# Fitting a minibinder to a Clostridium EndoU nuclease domain

An isoleucine flanked by asparagine and serine stands out at this site, offering a greasy side chain in a largely polar loop beside the target's strands. The target was a bacterial EndoU nuclease domain-containing protein from Clostridium, and the binder was a helical, 65-residue minibinder. All structures and outcomes here are a model's predictions, plausible but unverified by experiment.

Target sequence: MENKILEGRRKSPTKNEVIGGHSPNINNNNNIFAAEELSVNPDGTKNIKFIKDLQDGNISKIKKSTIFPDSWNDSKIIDSIKNVGDSPAGSVRQRDGATFHRQIIDGVEIDVIKLGDDVISGYPTGKVNAPKPSGF

Starting binder: DDDEEIKKFEKFFKKIGNKKLAEKYKEKMYKLIKDNDKSDTKKEALKLFFKLLKKKYPKKIKENQ

Structure prediction before any mutation:
């Protein structure tokens, strides 16, 4: 889970597509990534495209992602996501009962999706009042 | 086009000096081309892959310039 949020992980064992990947450690100083900055958002988050060197030796498909500001370390990212997930749910997805949570922490709008007590997704929107994900 | 980017990689692979490593990365390059062939992201993905390789093998690039 934390690895999905921070560095991303394979969507499927048989595909080279990555889901997640929101850490500012996704940059060209990290030997498992290559990235290009597309834009910097007003809140300090960045829109990037990146590839990842996967553990089986394959290279991921190029992915667009919004990453947390460079000043945010992994502990701050994970703690912030947990804190957003502890806030009251704003809506519930009918098909699986997932809850949607959104808060602004240090100027960054963060979305968290939970199944029960489990955080299944956490990411910065890079926006103010971004559209909600499908089903919410 | 794709041919020009592939030729750049082939020159780089010859300079690595390790045949098995060069074949390994050549195979990865062709998989990446296939995975990105349905959009105009192929060239962008190849540029990022070359950036990744340069980072892993900086001495090989300097020595062969």
């Amino acid at each position: 889970m934390e690895n999905k949020i921070l560095e991303g992980r394979r969507k499927s064992p048989t595909k080279n597509e990555v889901i997640g990947g929101h850490s500012p450690n996704i940059n060209n100083n990290n030997n498992i990534f290559a990235a290009e900055e597309l834009s910097v958002n007003p809140d300090g988050t960045k829109n990037i495209k990146f590839i990842k060197d996967l553990q089986d030796g394959n290279i991921s498909k190029i992915k667009k992602s919004t990453i947390f500001p460079d000043s945010w370390n992994d502990s701050k990212i994970i703690d912030s996501i947990k804190n957003v997930g502890d806030s009251p749910a704003g809506s519930v997805r009918q098909r699986d009962g997932a809850t949607f949570h959104r808060q602004i922490i240090d100027g960054v709008e963060i979305d968290v999706i939970k199944l029960g007590d489990d955080v299944i997704s956490g990411y910065p929107t890079g926006k103010v009042n971004a559209p909600k994900p499908s089903g919410f | 086009d794709d041919d020009e980017e592939i030729k750049k990689f082939e020159k780089f692979f010859k300079k690595i000096g390790n045949k098995k490593l060069a074949e390994k990365y050549k195979e990865k390059m062709y998989k990446l081309i296939k995975d990105n062939d349905k959009s105009d992201t192929k060239k962008e993905a190849l540029k990022l892959f070359f950036k990744l390789l340069k980072k892993k093998y900086p001495k090989k690039i300097k020595e062969n310039q």

Target residues are always labelled as such, and all others belong to the binder.

## Step 1: T41→D, L52→T

In helix 3, T41 rested against target I62, and L52 against target F33 and A34. If tested, this pair should come out level with the running best, so the starting design stayed. D41 kept its contact, while T52 only grazed target A34 and I51. New packing by N36 and A45 may have compensated.

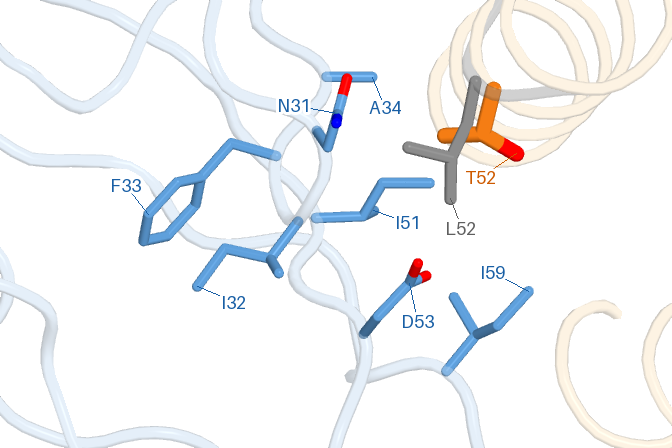
L52→T, with the old side chain gray, the new one orange, and target residues including F33, A34 and I51 blue. Only one of the repeated predictions is pictured each time, with dashes for its possible hydrogen bonds; the text follows the consensus of the predictions, so the two can differ.

## Step 2: L48→K, K56→Y

L48 in helix 3 nestled among target A34, A35, K49, F50, I51 and I62, while K56 paired with target D53. The predicted effect on binding was strongly unfavorable. No reliable pose emerged. Burying a charge in a hydrophobic patch was the likely problem, though neither replacement was isolated.

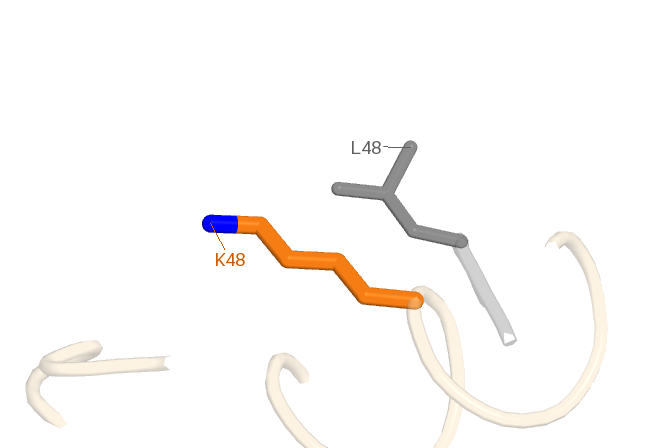
L48→K, with the old binder laid onto the new pose.

## Step 3: K31→Q, T41→D, E44→D

K31 in helix 2 brushed target N58, T41 touched target I62, and E44 in helix 3 formed a salt bridge with target K49. The computed verdict was favorable, making this the running best.

Q31 hydrogen-bonded to the backbone of target I59, and both aspartates paired with target K49. Together, these gains perhaps outweighed placing D44 near the like-charged target E36 and losing K51's bond to target A35.

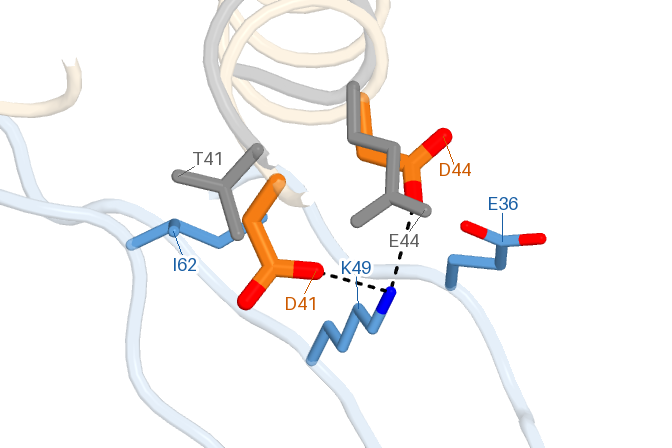
E44→D and T41→D with target E36, K49 and I62.

## Step 4: K28→S, Q31→M, K51→S

K28 in helix 2 lay across target G57 and I59, bonding to the glycine's backbone. Q31 bonded to target I59, and K51 in helix 3 touched target N28. Here the replacements sharply lowered predicted binding.

S28 kept its hydrogen bond, but M31 and S51 made no lasting contact. L32, D35 and N36 also lost contacts, suggesting a looser hold along the loop.

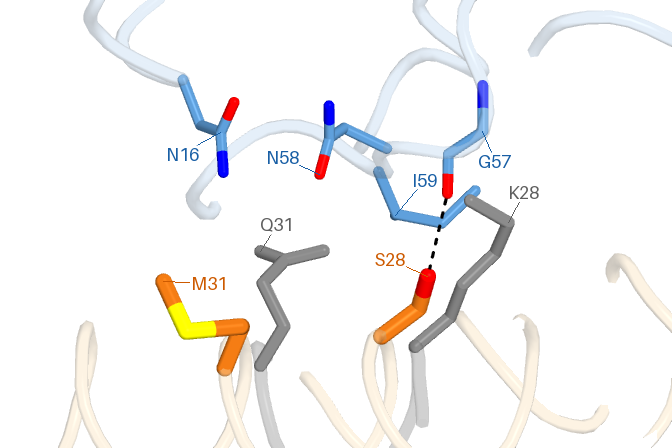
K28→S and Q31→M with target N16, G57, N58 and I59.

## Step 5: Q31→L, N36→S, A45→M

Q31 and the loop residue N36 bonded to the backbone of target I59 and I62 respectively, and A45 in helix 3 touched the latter. In a test, this variant should fall behind the running best. M45 reached target I51, K61 and I62, but both backbone bonds vanished. Extra packing apparently could not replace them.

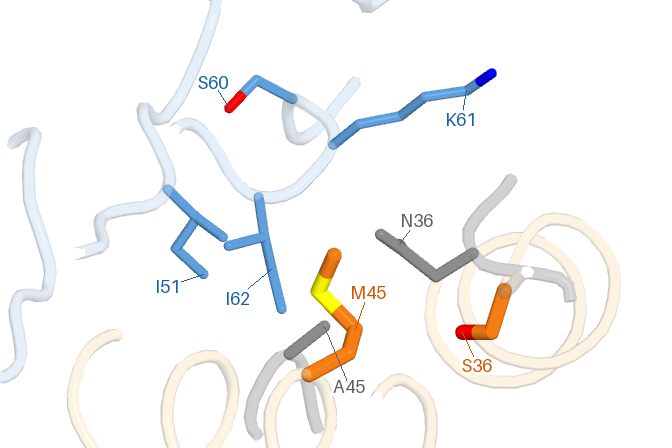
A45→M and N36→S with target I51, S60, K61 and I62.

## Step 6: D3→E

D3 in helix 1 had no lasting target contact. The modelled effect on binding was negligible. E3 also stayed clear of the target and kept the same charge, which probably explains it.

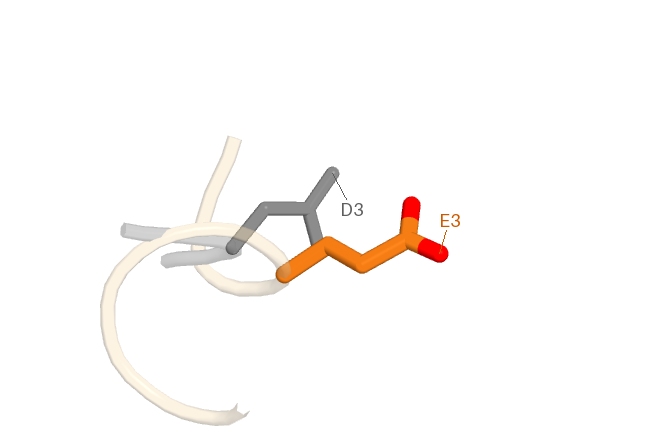
D3→E on the binder.

## Step 7: L32→E

L32 in helix 2 leaned on target I59. For this replacement, the predicted verdict was strongly unfavorable. E32 merely skimmed the surface, and K28 and Q31 lost their contacts with target I59. A carboxylate is costly to strip of water, so it probably suited these isoleucines poorly.

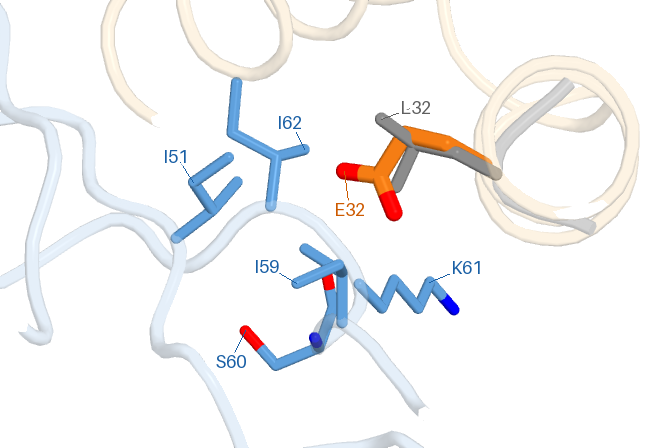
L32→E with target I51, I59, S60, K61 and I62.

## Step 8: N36→T, K56→A

N36 bonded to the backbone of target I62, and K56 in helix 3 paired with target D53. Together the replacements lowered computed binding. Neither shorter side chain held a contact, and K28's bond to target G57 also went. Any of these losses could have contributed.

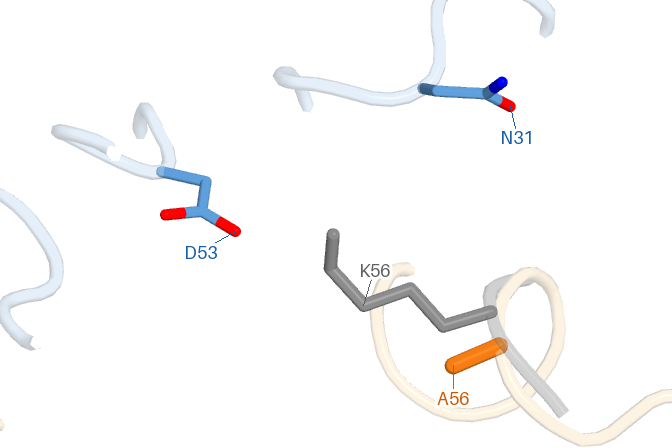
K56→A with target N31 and D53.

## Step 9: K28→G, L32→F, D35→G

Along helix 2, K28 covered target G57 and I59, L32 touched target I59, and D35 bonded to target N16. If tested, this trio should trail the running best by a wide margin. F32 packed against target I51, I59 and S60, but the glycines hardly reached the target and may also have destabilized the helix.

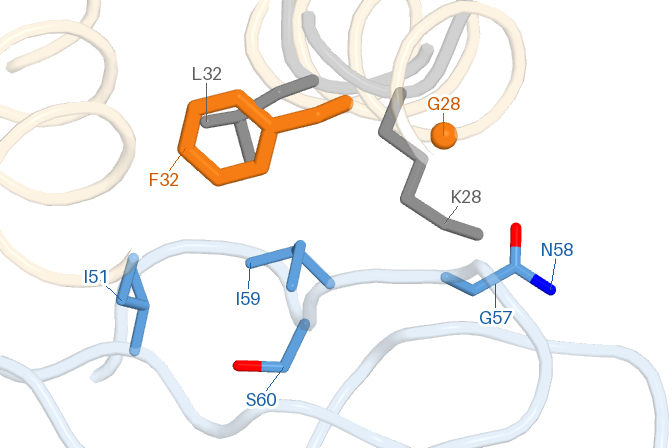
L32→F and K28→G with target I51, G57, N58, I59 and S60.

## Step 10: L32→F, N36→Y

L32 met target I59, and N36 the backbone of target I62. The expected effect on binding was unfavorable. F32 added target I51 and Y36 kept the backbone bond, yet K28 lost its packing and Q31 its bond. The bulky rings may have nudged helix 2 out of place.

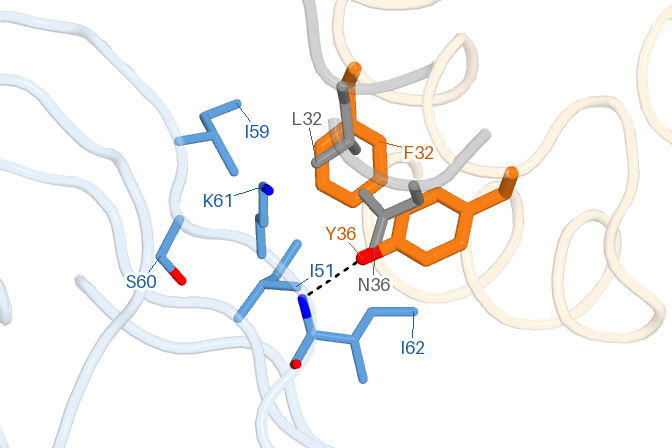
L32→F and N36→Y with target I51, I59, S60, K61 and I62.

## Step 11: D35→P

D35, at the end of helix 2, hydrogen-bonded to target N16. The computed verdict on proline was heavily unfavorable. That bond disappeared, as did the contacts of N36 and D41 with target I62. Proline restricts the backbone and lacks an amide hydrogen, so it probably distorted the turn as well.

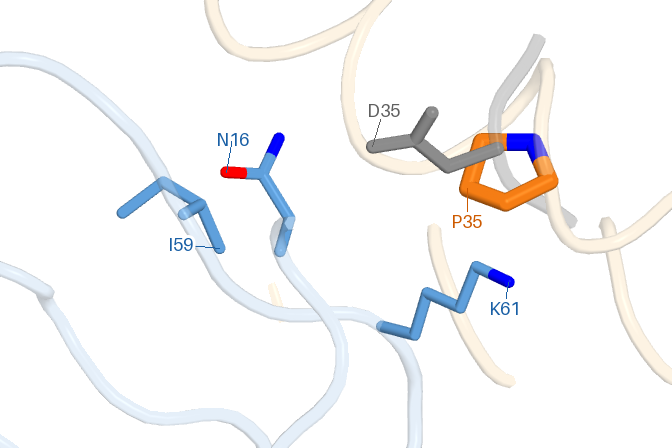
D35→P with target N16, I59 and K61.

## Step 12: Q31→M, L48→F

Q31 bonded to target I59, while L48 sat among target A34, A35, F50, I51 and I62. Here the pair reduced predicted binding. F48 kept those neighbors and added target E36 and K49, but M31 lost the bond. Either that loss or crowding by the ring could be responsible.

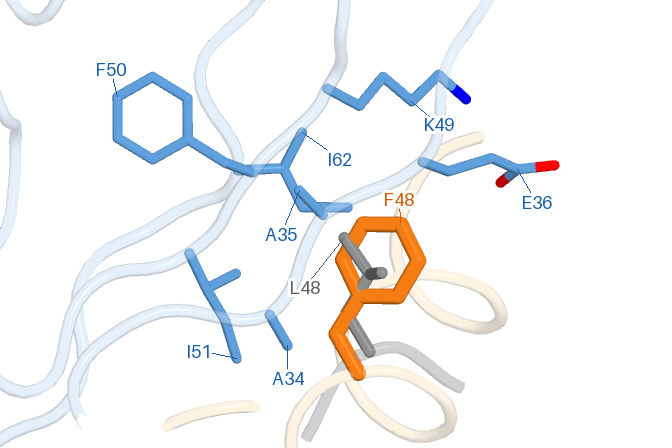
L48→F with target residues including A34, F50, I51 and I62.

## Step 13: D35→R, N36→H

D35 bonded to target N16, and N36 to the backbone of target I62. This pair would be expected to finish behind the running best. R35 bonded to target N58 and I59, and H36 preserved the backbone bond, while Q31 and A45 lost their contacts. That trade did not clearly explain the decline.

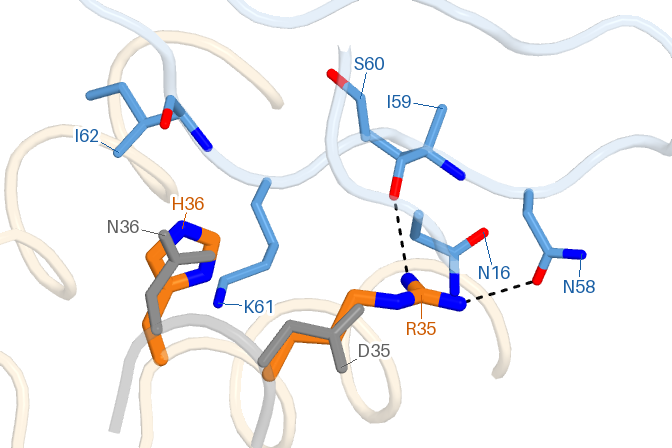
D35→R and N36→H with target residues including N16, N58, I59 and I62.

## Step 14: L32→Y, D44→N, K51→M

L32 touched target I59, D44 paired with target K49 near target E36, and K51 touched target N28. The predicted net effect was null, so the running best stayed.

Y32 spread over target I51, I59 and S60, and M51 kept the lysine's contact. N44 shed both a salt bridge and a repulsion, so gains and losses may have cancelled.

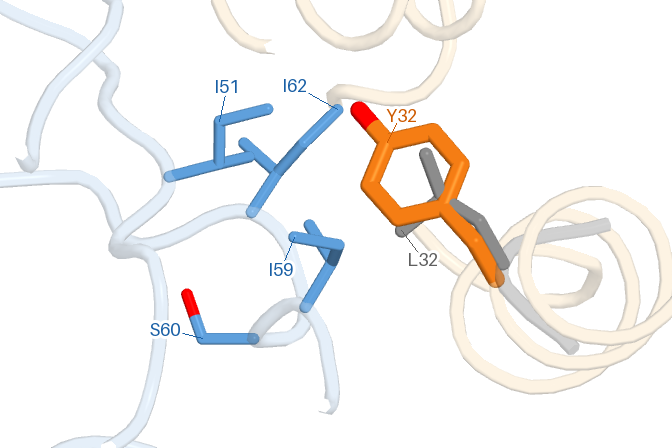
L32→Y with target I51, I59, S60 and I62.

## Step 15: K28→S, K56→Y

K28 lay over target G57 and I59, and K56 paired with target D53. The modelled verdict was strongly unfavorable. S28 kept the backbone bond without the packing, and Y56 hydrogen-bonded to target N31 and D53. Q31, L32 and N36 lost contacts, hinting that lysine's long chain helped seat helix 2, though the lost salt bridge could also have mattered.

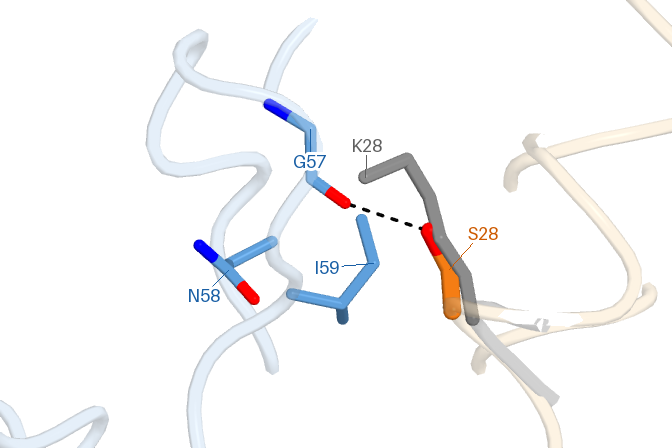
K28→S with target G57, N58 and I59.

## Step 16: S39→E

S39, early in helix 3, had no stable target contact. Here glutamate raised predicted binding and was carried forward. E39 had no stable contact either, while N36 gained packing against target K61 and A45 left target I62. The contacts offered no clear explanation, although glutamate often stabilizes the start of a helix.

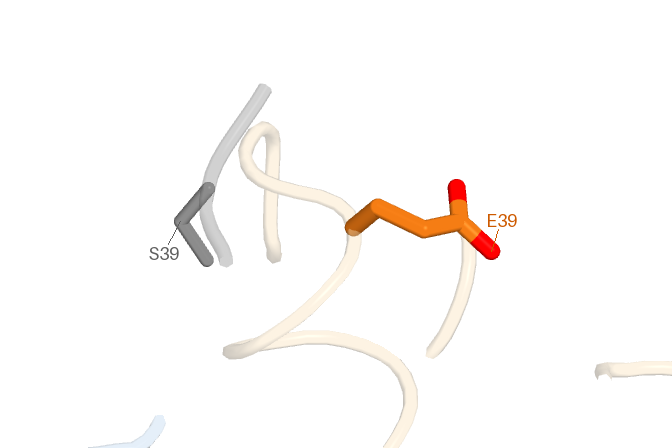
S39→E, with the old binder laid onto the new pose.

## Step 17: L21→I

L21 in helix 2 lay outside the interface. If tested, this replacement should tie with the running best, and it was not kept. I21 also stayed off the target, so the conservative swap presumably changed little.

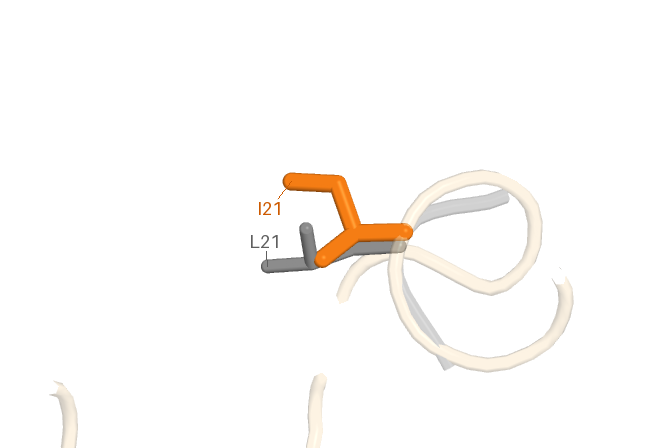
L21→I on the binder.

## Step 18: K11→E, Y25→E

Neither K11 in helix 1 nor Y25 in helix 2 held a target contact. The computed effect on binding was favorable, and both replacements joined the running best.

Neither glutamate engaged the target, while L52 gained packing against target I51 and K55 lost packing against target N28. Offsetting the binder's many lysines may have helped, but the contacts left the cause open.

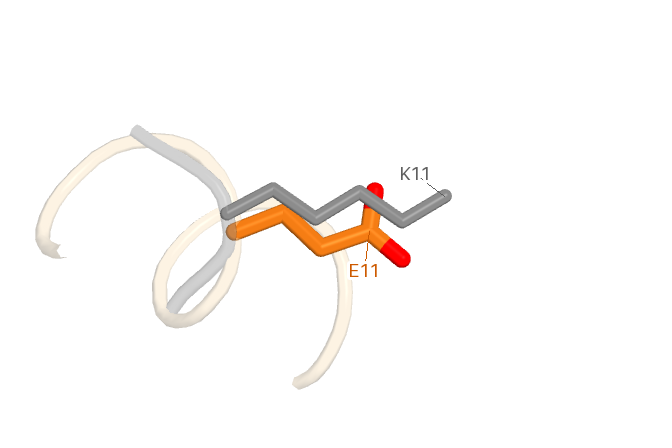
K11→E on the binder.

## Step 19: K28→G, K55→N

K28 held target G57 and I59, while K55 in helix 3 bonded to the backbone of target N28, N30 and F33. The predicted verdict was severely unfavorable. G28 lost contact, and N55 retained only the bond to target N28. The pair probably weakened two separate anchors at once.

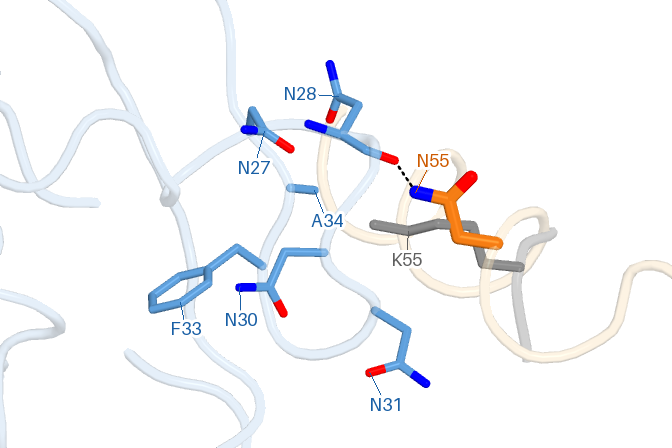
K55→N with target residues including N28, N30 and F33.

## The final design and what the target wants

The overall best came from step 18 and carried K11→E, Y25→E, K31→Q, S39→E, T41→D and E44→D. It was predicted to bind far better than the start, with a confidently modelled interface.

Final binder: DDDEEIKKFEEFFKKIGNKKLAEKEKEKMYQLIKDNDKEDDKKDALKLFFKLLKKKYPKKIKENQ

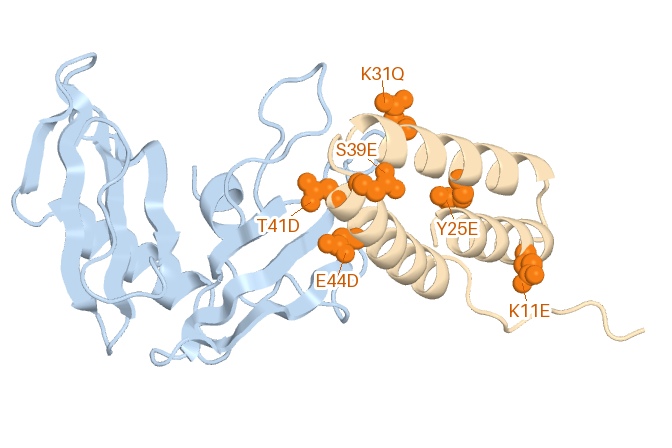
The final complex, with the target pale blue, the binder pale orange and side chains that differ from the start as orange spheres.

The predictions favor a hydrophobic center: leucines at 48 and 52 over the strand patch around target A34 and I51, with L32 and F49 against target I59. Aromatic replacements at 32 or 48 added contacts, but no combination containing one came out ahead.

Around that center, they favor polar side chains that reach the target's backbone, namely long lysines at 28 and 55 and asparagine at 36, plus aspartate at 35 for target N16. In the final model, D44 paired with target K49, K47 paired with target E36, and D41 rested on target I62. Glutamine at 31 belonged to an improving combination, although its hydrogen bond did not persist to the end. Outside the interface, glutamate was favored at 39, and at 11 and 25 as a pair.

The predictions argue against charge in the hydrophobic center, most clearly at 32, and against proline at 35. Shortening K28 also looks risky, since every variant that did so fared far worse, though each carried other replacements too.